An isoleucine, its hydrophobic side chain set just ahead of a glycine and two lysines in a loop, marks the site considered here on the bacterial RNA-binding protein KhpA. The binder is a nanobody of 118 residues.

Target sequence: MTQTVQATLEKLVKALVEHPEEVVITPIEGDGTVVFEVQVNPEDSGKIIGKKGRTINALRTIIRSSANTGTKKVIMELVG

Starting nanobody: EVQLVESGGGLVQPGRSLTLSCAASGFTVSDYFMGWYRQAPGKQRELVAAIKAEILYYADSVKGRFTISRDNAKNSIYLQMNSLRPEDTALYYCARVSDDGTSNADVWGQGTQVTVSS

Backbone model:
């Protein structure tokens, strides 16, 4: 479950940024929550934060779908 | 009318904590990425943290020390700042992040000063 969510987020994030080779996703599992820490090139963080419409909804859908199929809440944390 | 009002700044010693608050009016915070920016003297304003639903952002310099949160019932966002350092000294702004693919903002608060000094 965590690896499947990680792989899906990785593909989507890499498609959104100008420096896909600098994308690193690290799962951090806690009690009741899995946080996917996403590191991107600093120039790319705004490309994700500033997105709207279908792009943001796709990210949220993946995160929410993973929470519904797992026993833990899933959060995406971008670090730049 | 759209407005953001910050509070919670102050003078604290290194290693201490502060919680900043930002109350919004004229729009619903959950509809936007909301962010905290800071500007130290002589420096450019930088995005420190942002939140929209399950998606969070932190600048590398504050990751692990600062936590952004949202309270939709109060139409407010917060910044919990732990393990404060002198380099965190800045004017902190609450802002509504622009939806134009940049980290710029289209609504700003007036700012609240945070000073970390011995």

Numbering is sequential along each chain and follows no antibody scheme. At the start, the binder's CDR loops surround that isoleucine, target Ile49, while CDR2 also pairs backbone to backbone with the target strand from Met76 to Gly80. Nothing here is measured: the structures are predicted, and each effect comes from comparing computed interfaces. Every mutant is judged against the parent sequence, the best design up to that point.

What does Y57D do to the binder's predicted affinity for the target? Tyr57, in CDR2, rests against target Ser45, Ile49 and Leu78.

Result: It sharply lowers predicted affinity, and no reliable pose emerges. Aspartate probably fails because it puts a short, charged side chain where a ring covered hydrophobic surface.

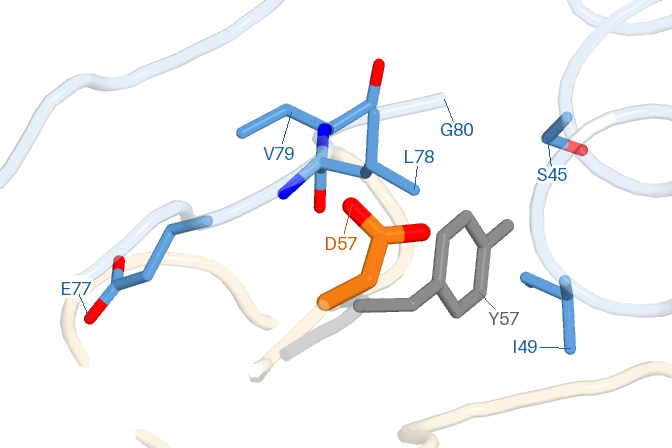
Y57D laid onto the parent's pose near target Ser45, Ile49 and Leu78, with the old side chain gray, the new one orange and target residues blue. The close-ups each come from a single predicted structure, whose polar contacts are dashed; only those that persist from model to model count as bonds in the text.

True or false: relative to the parent sequence, Y58L is predicted to favor binding. Tyr58, in CDR2, lies against target Glu77 and forms backbone hydrogen bonds with Leu78 and Gly80.

Result: False; it is predicted to disfavor binding, and the mutant's placement is uncertain. Leucine could make the same backbone bonds, so the tyrosine side chain may help steady the paired strands.

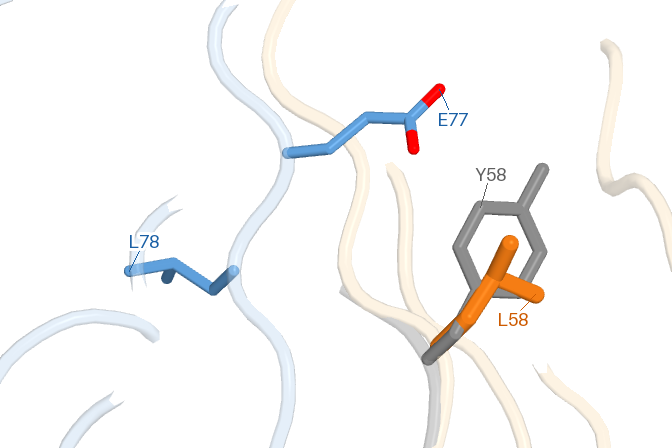
Y58L laid onto the parent's pose, beside target Glu77 and Leu78.

Is the mutant with A53E and D99E modelled as a stronger or weaker binder than the parent sequence? Ala53, in CDR2, only grazes target Arg60 and Arg64, while Asp99, in CDR3, contacts target Lys52.

Result: Much weaker in the prediction, with no dependable pose. This mutant alone cannot show which change is responsible.

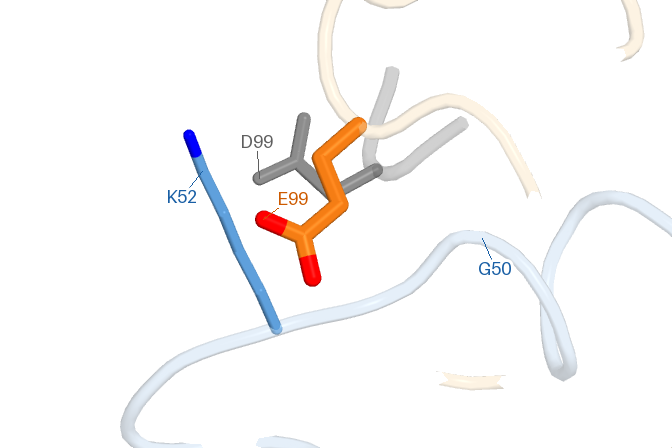
D99E laid onto the parent's pose, near target Gly50 and Lys52.

Does A53E alone retain, exceed or fall short of the computed binding of the parent sequence? The small Ala53 sits at the fringe of target Arg60 and Arg64, both on a helix.

Result: Its modelled binding exceeds the parent's, and A53E is carried forward. Glu53 lies along target Arg60 and forms a salt bridge with Arg64, while binder Ile55 also reaches Arg60. An acid plausibly suits this basic patch. By inference, D99E spoiled the double mutant, even though it preserves the charge.

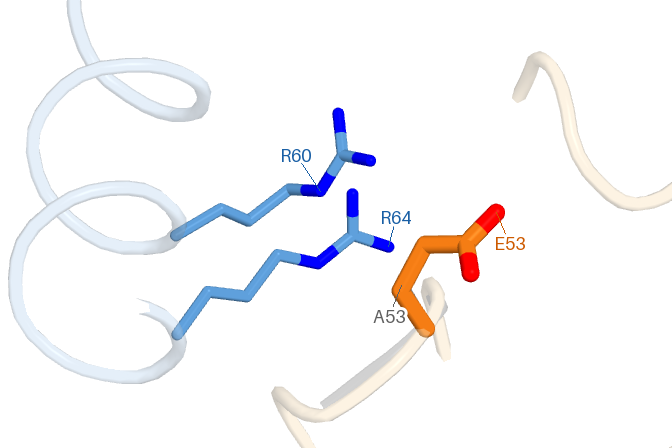
A53E with target Arg60 and Arg64.

Does L56V reduce the binder's expected affinity for the target? Leu56, in CDR2, touches target Ile75 and Glu77, and its backbone hydrogen-bonds to Met76 and Leu78.

Result: Yes, predicted affinity decreases. Val56 keeps no stable contact, binder Glu53 loses its salt bridge to target Arg64, and binder Glu54 no longer nestles against target Ile63 and Arg64. The shorter valine, branched close to the backbone, may seat the strand poorly and so disturb its neighbours.

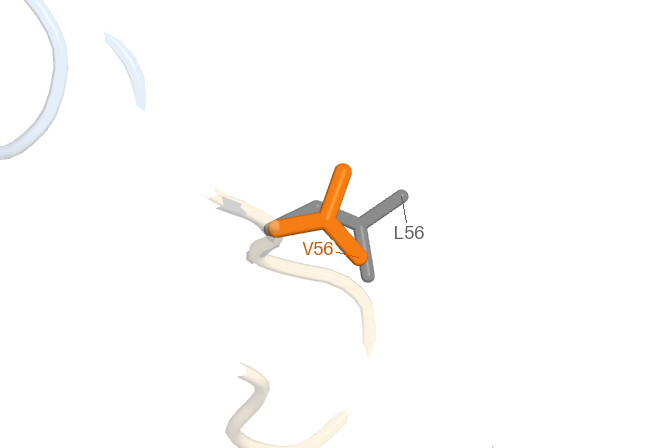
L56V with the parent laid onto the mutant's pose, and no target residue near enough to draw.

Is the S103M mutant predicted to bind more tightly or more loosely than the parent sequence? Ser103, in CDR3, just brushes target Gly46.

Result: More tightly, by prediction, so S103M joins A53E in the parent sequence. Met103 covers target Ser45 and Gly46, probably filling space that serine cannot reach. Binder Phe33 gains contact with target Gly50, Tyr57 with target Gly80, and Asp99 with target Lys52, although some packing against target Arg60 is lost, as is the contact between Tyr57 and target Ser45.

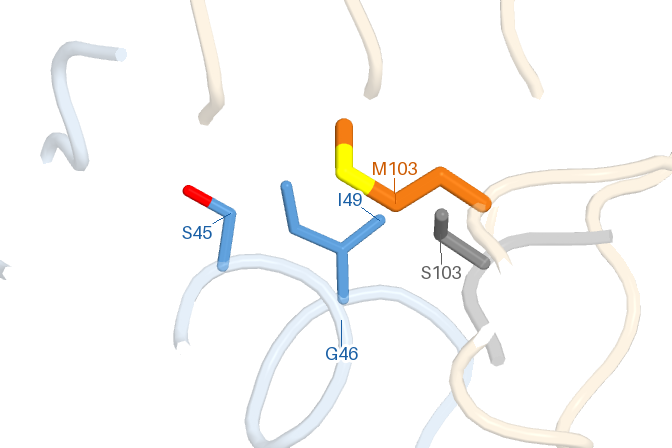
S103M with target Ser45, Gly46 and Ile49.

What does F33Y do to modelled affinity? Phe33, in CDR1, sits against target Ile49, Gly50 and Ile56.

Result: It greatly lowers computed affinity, leaving no trustworthy pose. Tyrosine adds only a hydroxyl, which suggests that this nonpolar niche lacks either the room or a hydrogen-bond partner for it.

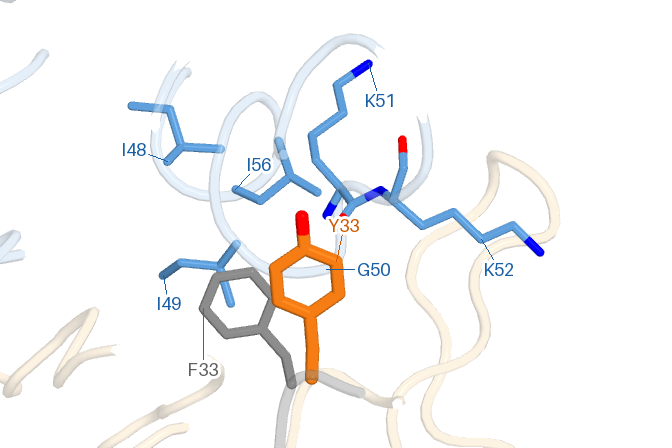
F33Y laid onto the parent's pose, among target Ile49, Gly50 and Ile56.

True or false: K52D is predicted to favor binding. The binder's own Lys52, in CDR2, makes glancing contact with target Ile56.

Result: False; it is expected to disfavor binding strongly, and the complex cannot be modelled with confidence. So slight a contact does not explain the loss, though the nonpolar stem of lysine may offer something aspartate lacks.

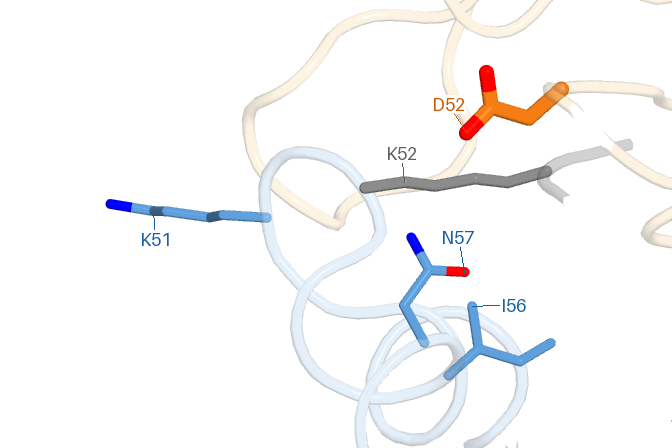
K52D with target Lys51, Ile56 and Asn57.

Is the T102K mutant expected to be a stronger or weaker binder than the parent sequence? Thr102, in CDR3, has no lasting contact with the target.

Result: Stronger, as modelled, and T102K is kept. Lys102 merely skims target Gly46. Elsewhere, binder Tyr32 meets target Lys52, binder Lys52 meets target Arg60, and binder Val97 meets target Ile49, while Asp99 gives up a salt bridge to target Lys52. The benefit may be indirect, through a shift in how the loops sit.

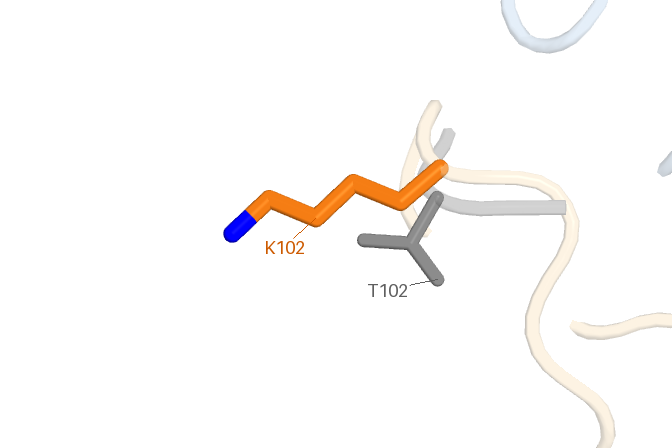
T102K, with no target residue near enough to draw.

Does the Y57R mutant retain, exceed or fall short of the parent's modelled binding? Tyr57 now lies against target Ile49, Leu78 and Gly80.

Result: It falls far short in the prediction and finds no convincing pose. Both charges have now fared badly here, as would be expected if this hydrophobic patch needs an uncharged partner.

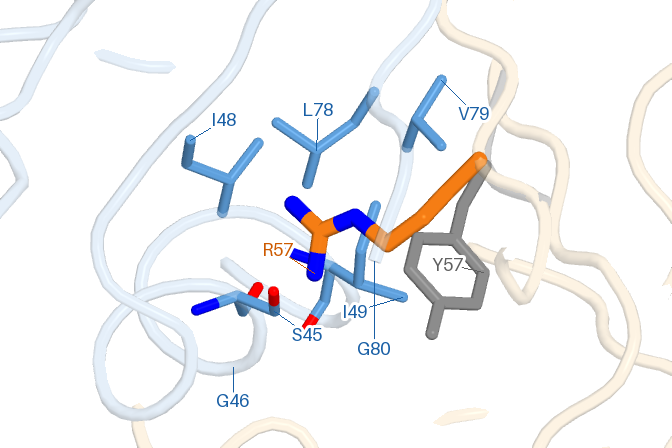
Y57R laid onto the parent's pose, near target Ile49, Leu78 and Gly80.

Do Y57F and D99S together reduce computed affinity? Tyr57 covers the same patch, while Asp99 runs along target Gly50, Lys51 and Lys52 and hydrogen-bonds to the backbone of that last lysine.

Result: Yes, predicted affinity drops steeply, and the pose is uncertain. The cause could be the missing tyrosine hydroxyl, the loss of an acid beside the target's lysines, or both, since neither change is tested alone.

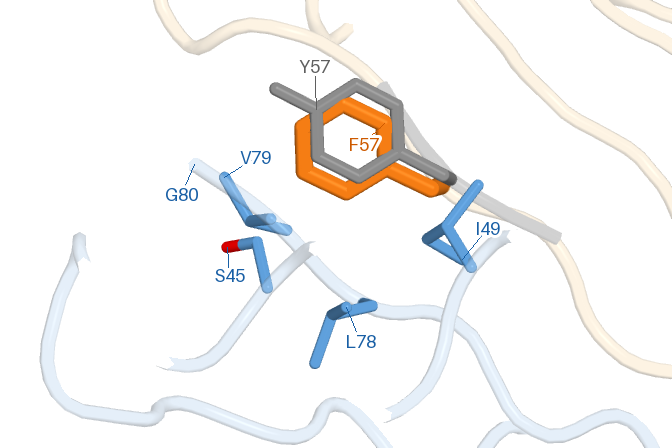
Y57F laid onto the parent's pose, near target Ile49, Leu78 and Gly80.

Is the mutant with K52F and M103L predicted to bind more tightly or more loosely than the parent sequence? Binder Lys52 touches target Arg60, bringing like charges together, and Met103 covers target Ser45 and Gly46.

Result: More tightly, as computed, and both changes are carried forward. Phe52 keeps the Arg60 contact, presumably without the repulsion, and Leu103 reaches target Ile49 as well as Ser45 and Gly46. Salt bridges appear from binder Glu53 to target Arg60 and from binder Asp99 to target Lys51. Either change could account for the gain in this comparison.

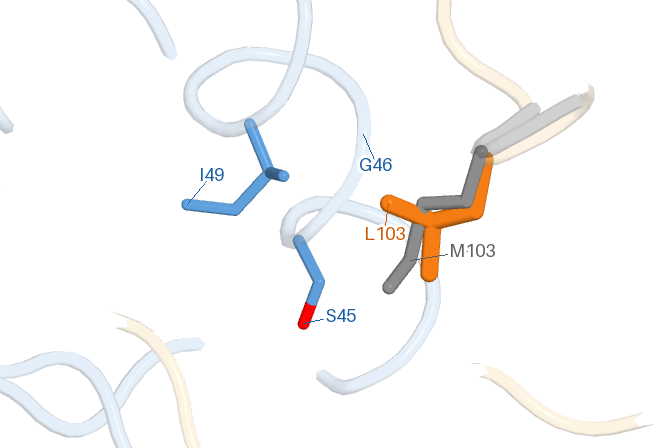
M103L with target Ser45, Gly46 and Ile49.

What does F33L do to predicted affinity? The Phe33 ring still spans target Ile49, Gly50 and Ile56.

Result: It lowers modelled affinity by a wide margin. Leu33 holds only Ile49, and binder Tyr32, Tyr57 and Val97 each lose a contact, despite some new ones along CDR2. With tyrosine also disfavored, the niche seems to require both the shape and the nonpolar character of phenylalanine.

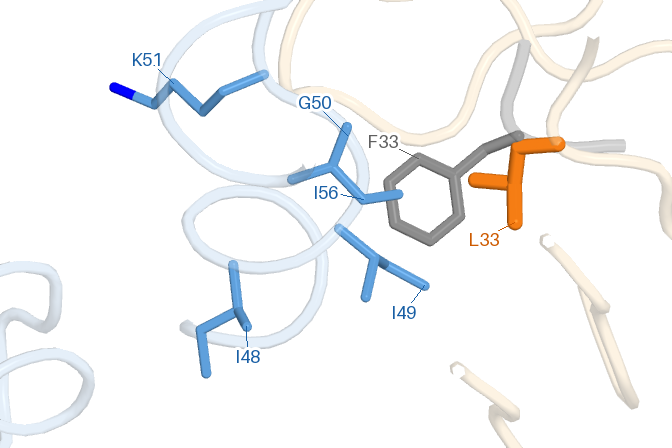
F33L with target Ile49, Gly50 and Ile56.

True or false: L103M, which restores methionine, is expected to favor binding. Leu103 rests on target Ser45, Gly46 and Ile49.

Result: False; predicted binding is essentially unaffected, and the parent keeps leucine. Met103 touches the same residues, and binder Phe33 adds target Ile48. Because the two side chains appear interchangeable, K52F probably supplied the gain when it was paired with M103L.

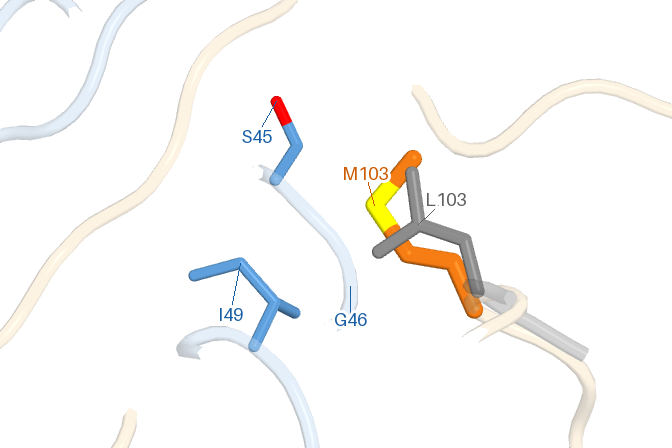
L103M with target Ser45, Gly46 and Ile49.

Is the L56F mutant modelled as a stronger or weaker binder than the parent sequence? Leu56 lies in the paired strand, against target Ile75 and Glu77.

Result: Neither; it is predicted to be about on par, so Leu56 stays. Phe56 preserves those contacts and the backbone bonds to target Met76 and Leu78, though binder Phe33 loses touch with target Ile56. This position apparently accepts a larger hydrophobic group more readily than the smaller valine.

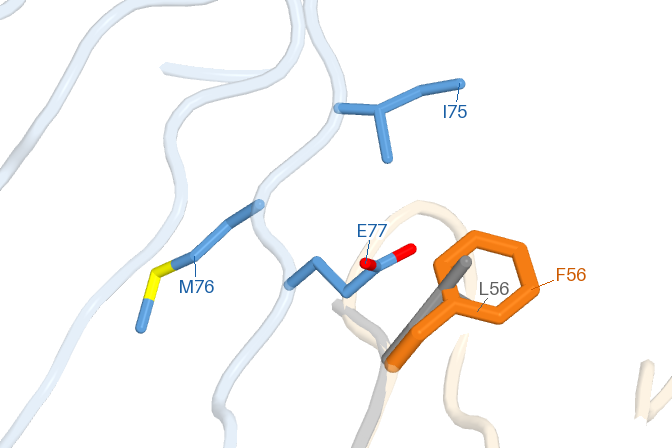
L56F with target Ile75, Met76 and Glu77.

Does the V97N mutant retain, exceed or fall short of the parent's predicted binding? Val97, in CDR3, presses against target Ile49 and Gly50.

Result: Its computed binding falls far short. Asn97 hardly reaches Ile49. Binder Phe33 loses target Gly50, Asp99 loses its salt bridge to target Lys51, and framework Asp60 loses a backbone bond to target Gly80. A polar amide probably loosens the hydrophobic cluster around Ile49.

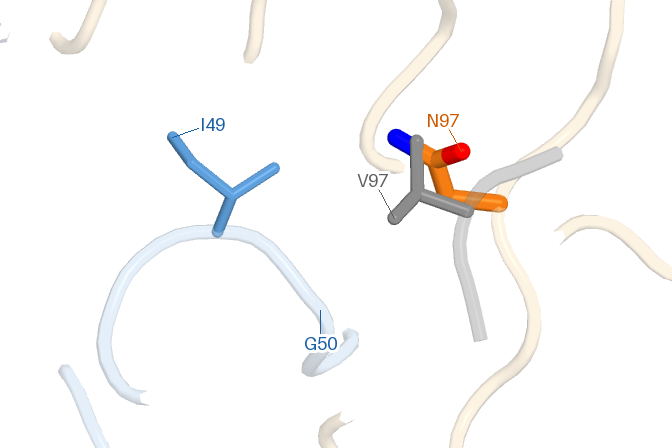
V97N with target Ile49 and Gly50.

Does L103G reduce modelled affinity? The Leu103 side chain stretches across target Ser45, Gly46 and Ile49.

Result: Yes, predicted affinity decreases greatly. Gly103 has only a faint contact with Gly46. Binder Tyr32 loses target Lys52, Phe33 loses target Gly50, and Tyr57 trades target Gly80 for Ser45. A new backbone bond from binder Gly101 to target Gly50 does not compensate. Glycine likely leaves the surface uncovered and makes CDR3 more flexible.

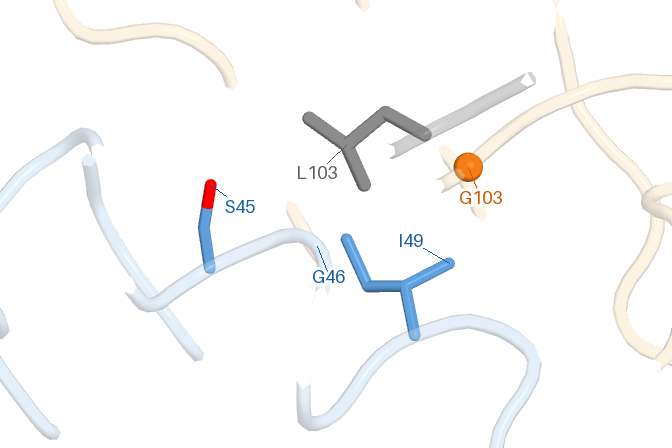
L103G with target Ser45, Gly46 and Ile49.

The best design of the series carries K52F, A53E, T102K and S103L relative to the start. It is predicted to bind far better than the starting nanobody, and its interface is modelled with confidence.

Final sequence: EVQLVESGGGLVQPGRSLTLSCAASGFTVSDYFMGWYRQAPGKQRELVAAIFEEILYYADSVKGRFTISRDNAKNSIYLQMNSLRPEDTALYYCARVSDDGKLNADVWGQGTQVTVSS

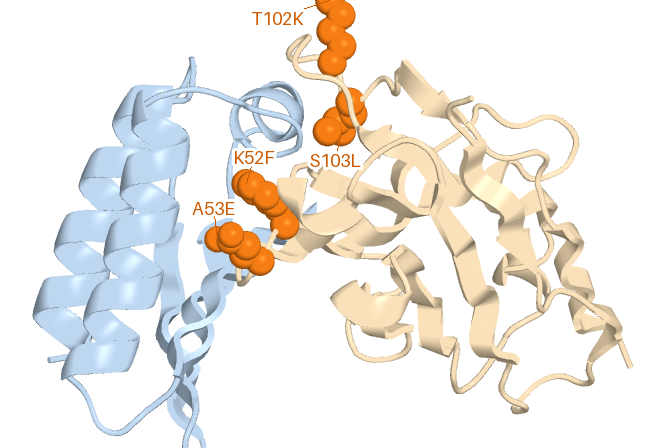
The whole final complex, with the target pale blue, the binder pale orange and the side chains that differ from the start as orange spheres.

The predictions favor a binder that encloses target Ile49 in well-fitted, largely nonpolar side chains: phenylalanine at 33, tyrosine at 57, valine at 97, and leucine or methionine at 103. Alongside this cluster, they favor CDR2 pairing with the target strand from Met76 to Gly80, supported by leucine or phenylalanine at binder position 56 and tyrosine at 58.

Around that core, the favored charges complement the target's. Binder Glu53 and Glu54 face target Arg60 and Arg64, with a neutral phenylalanine at binder position 52, and Asp99 faces the target's loop lysines. Framework Lys63 pairs with target Glu37 and Glu77, although neither it nor Glu54 is varied here. Lysine at 102 seems to help indirectly.

The predictions argue against a charge at binder position 57, tyrosine or leucine at 33, a polar amide at 97, aspartate at 52, valine at 56, leucine at 58, a very small residue at 103 and, by inference, the longer glutamate at 99.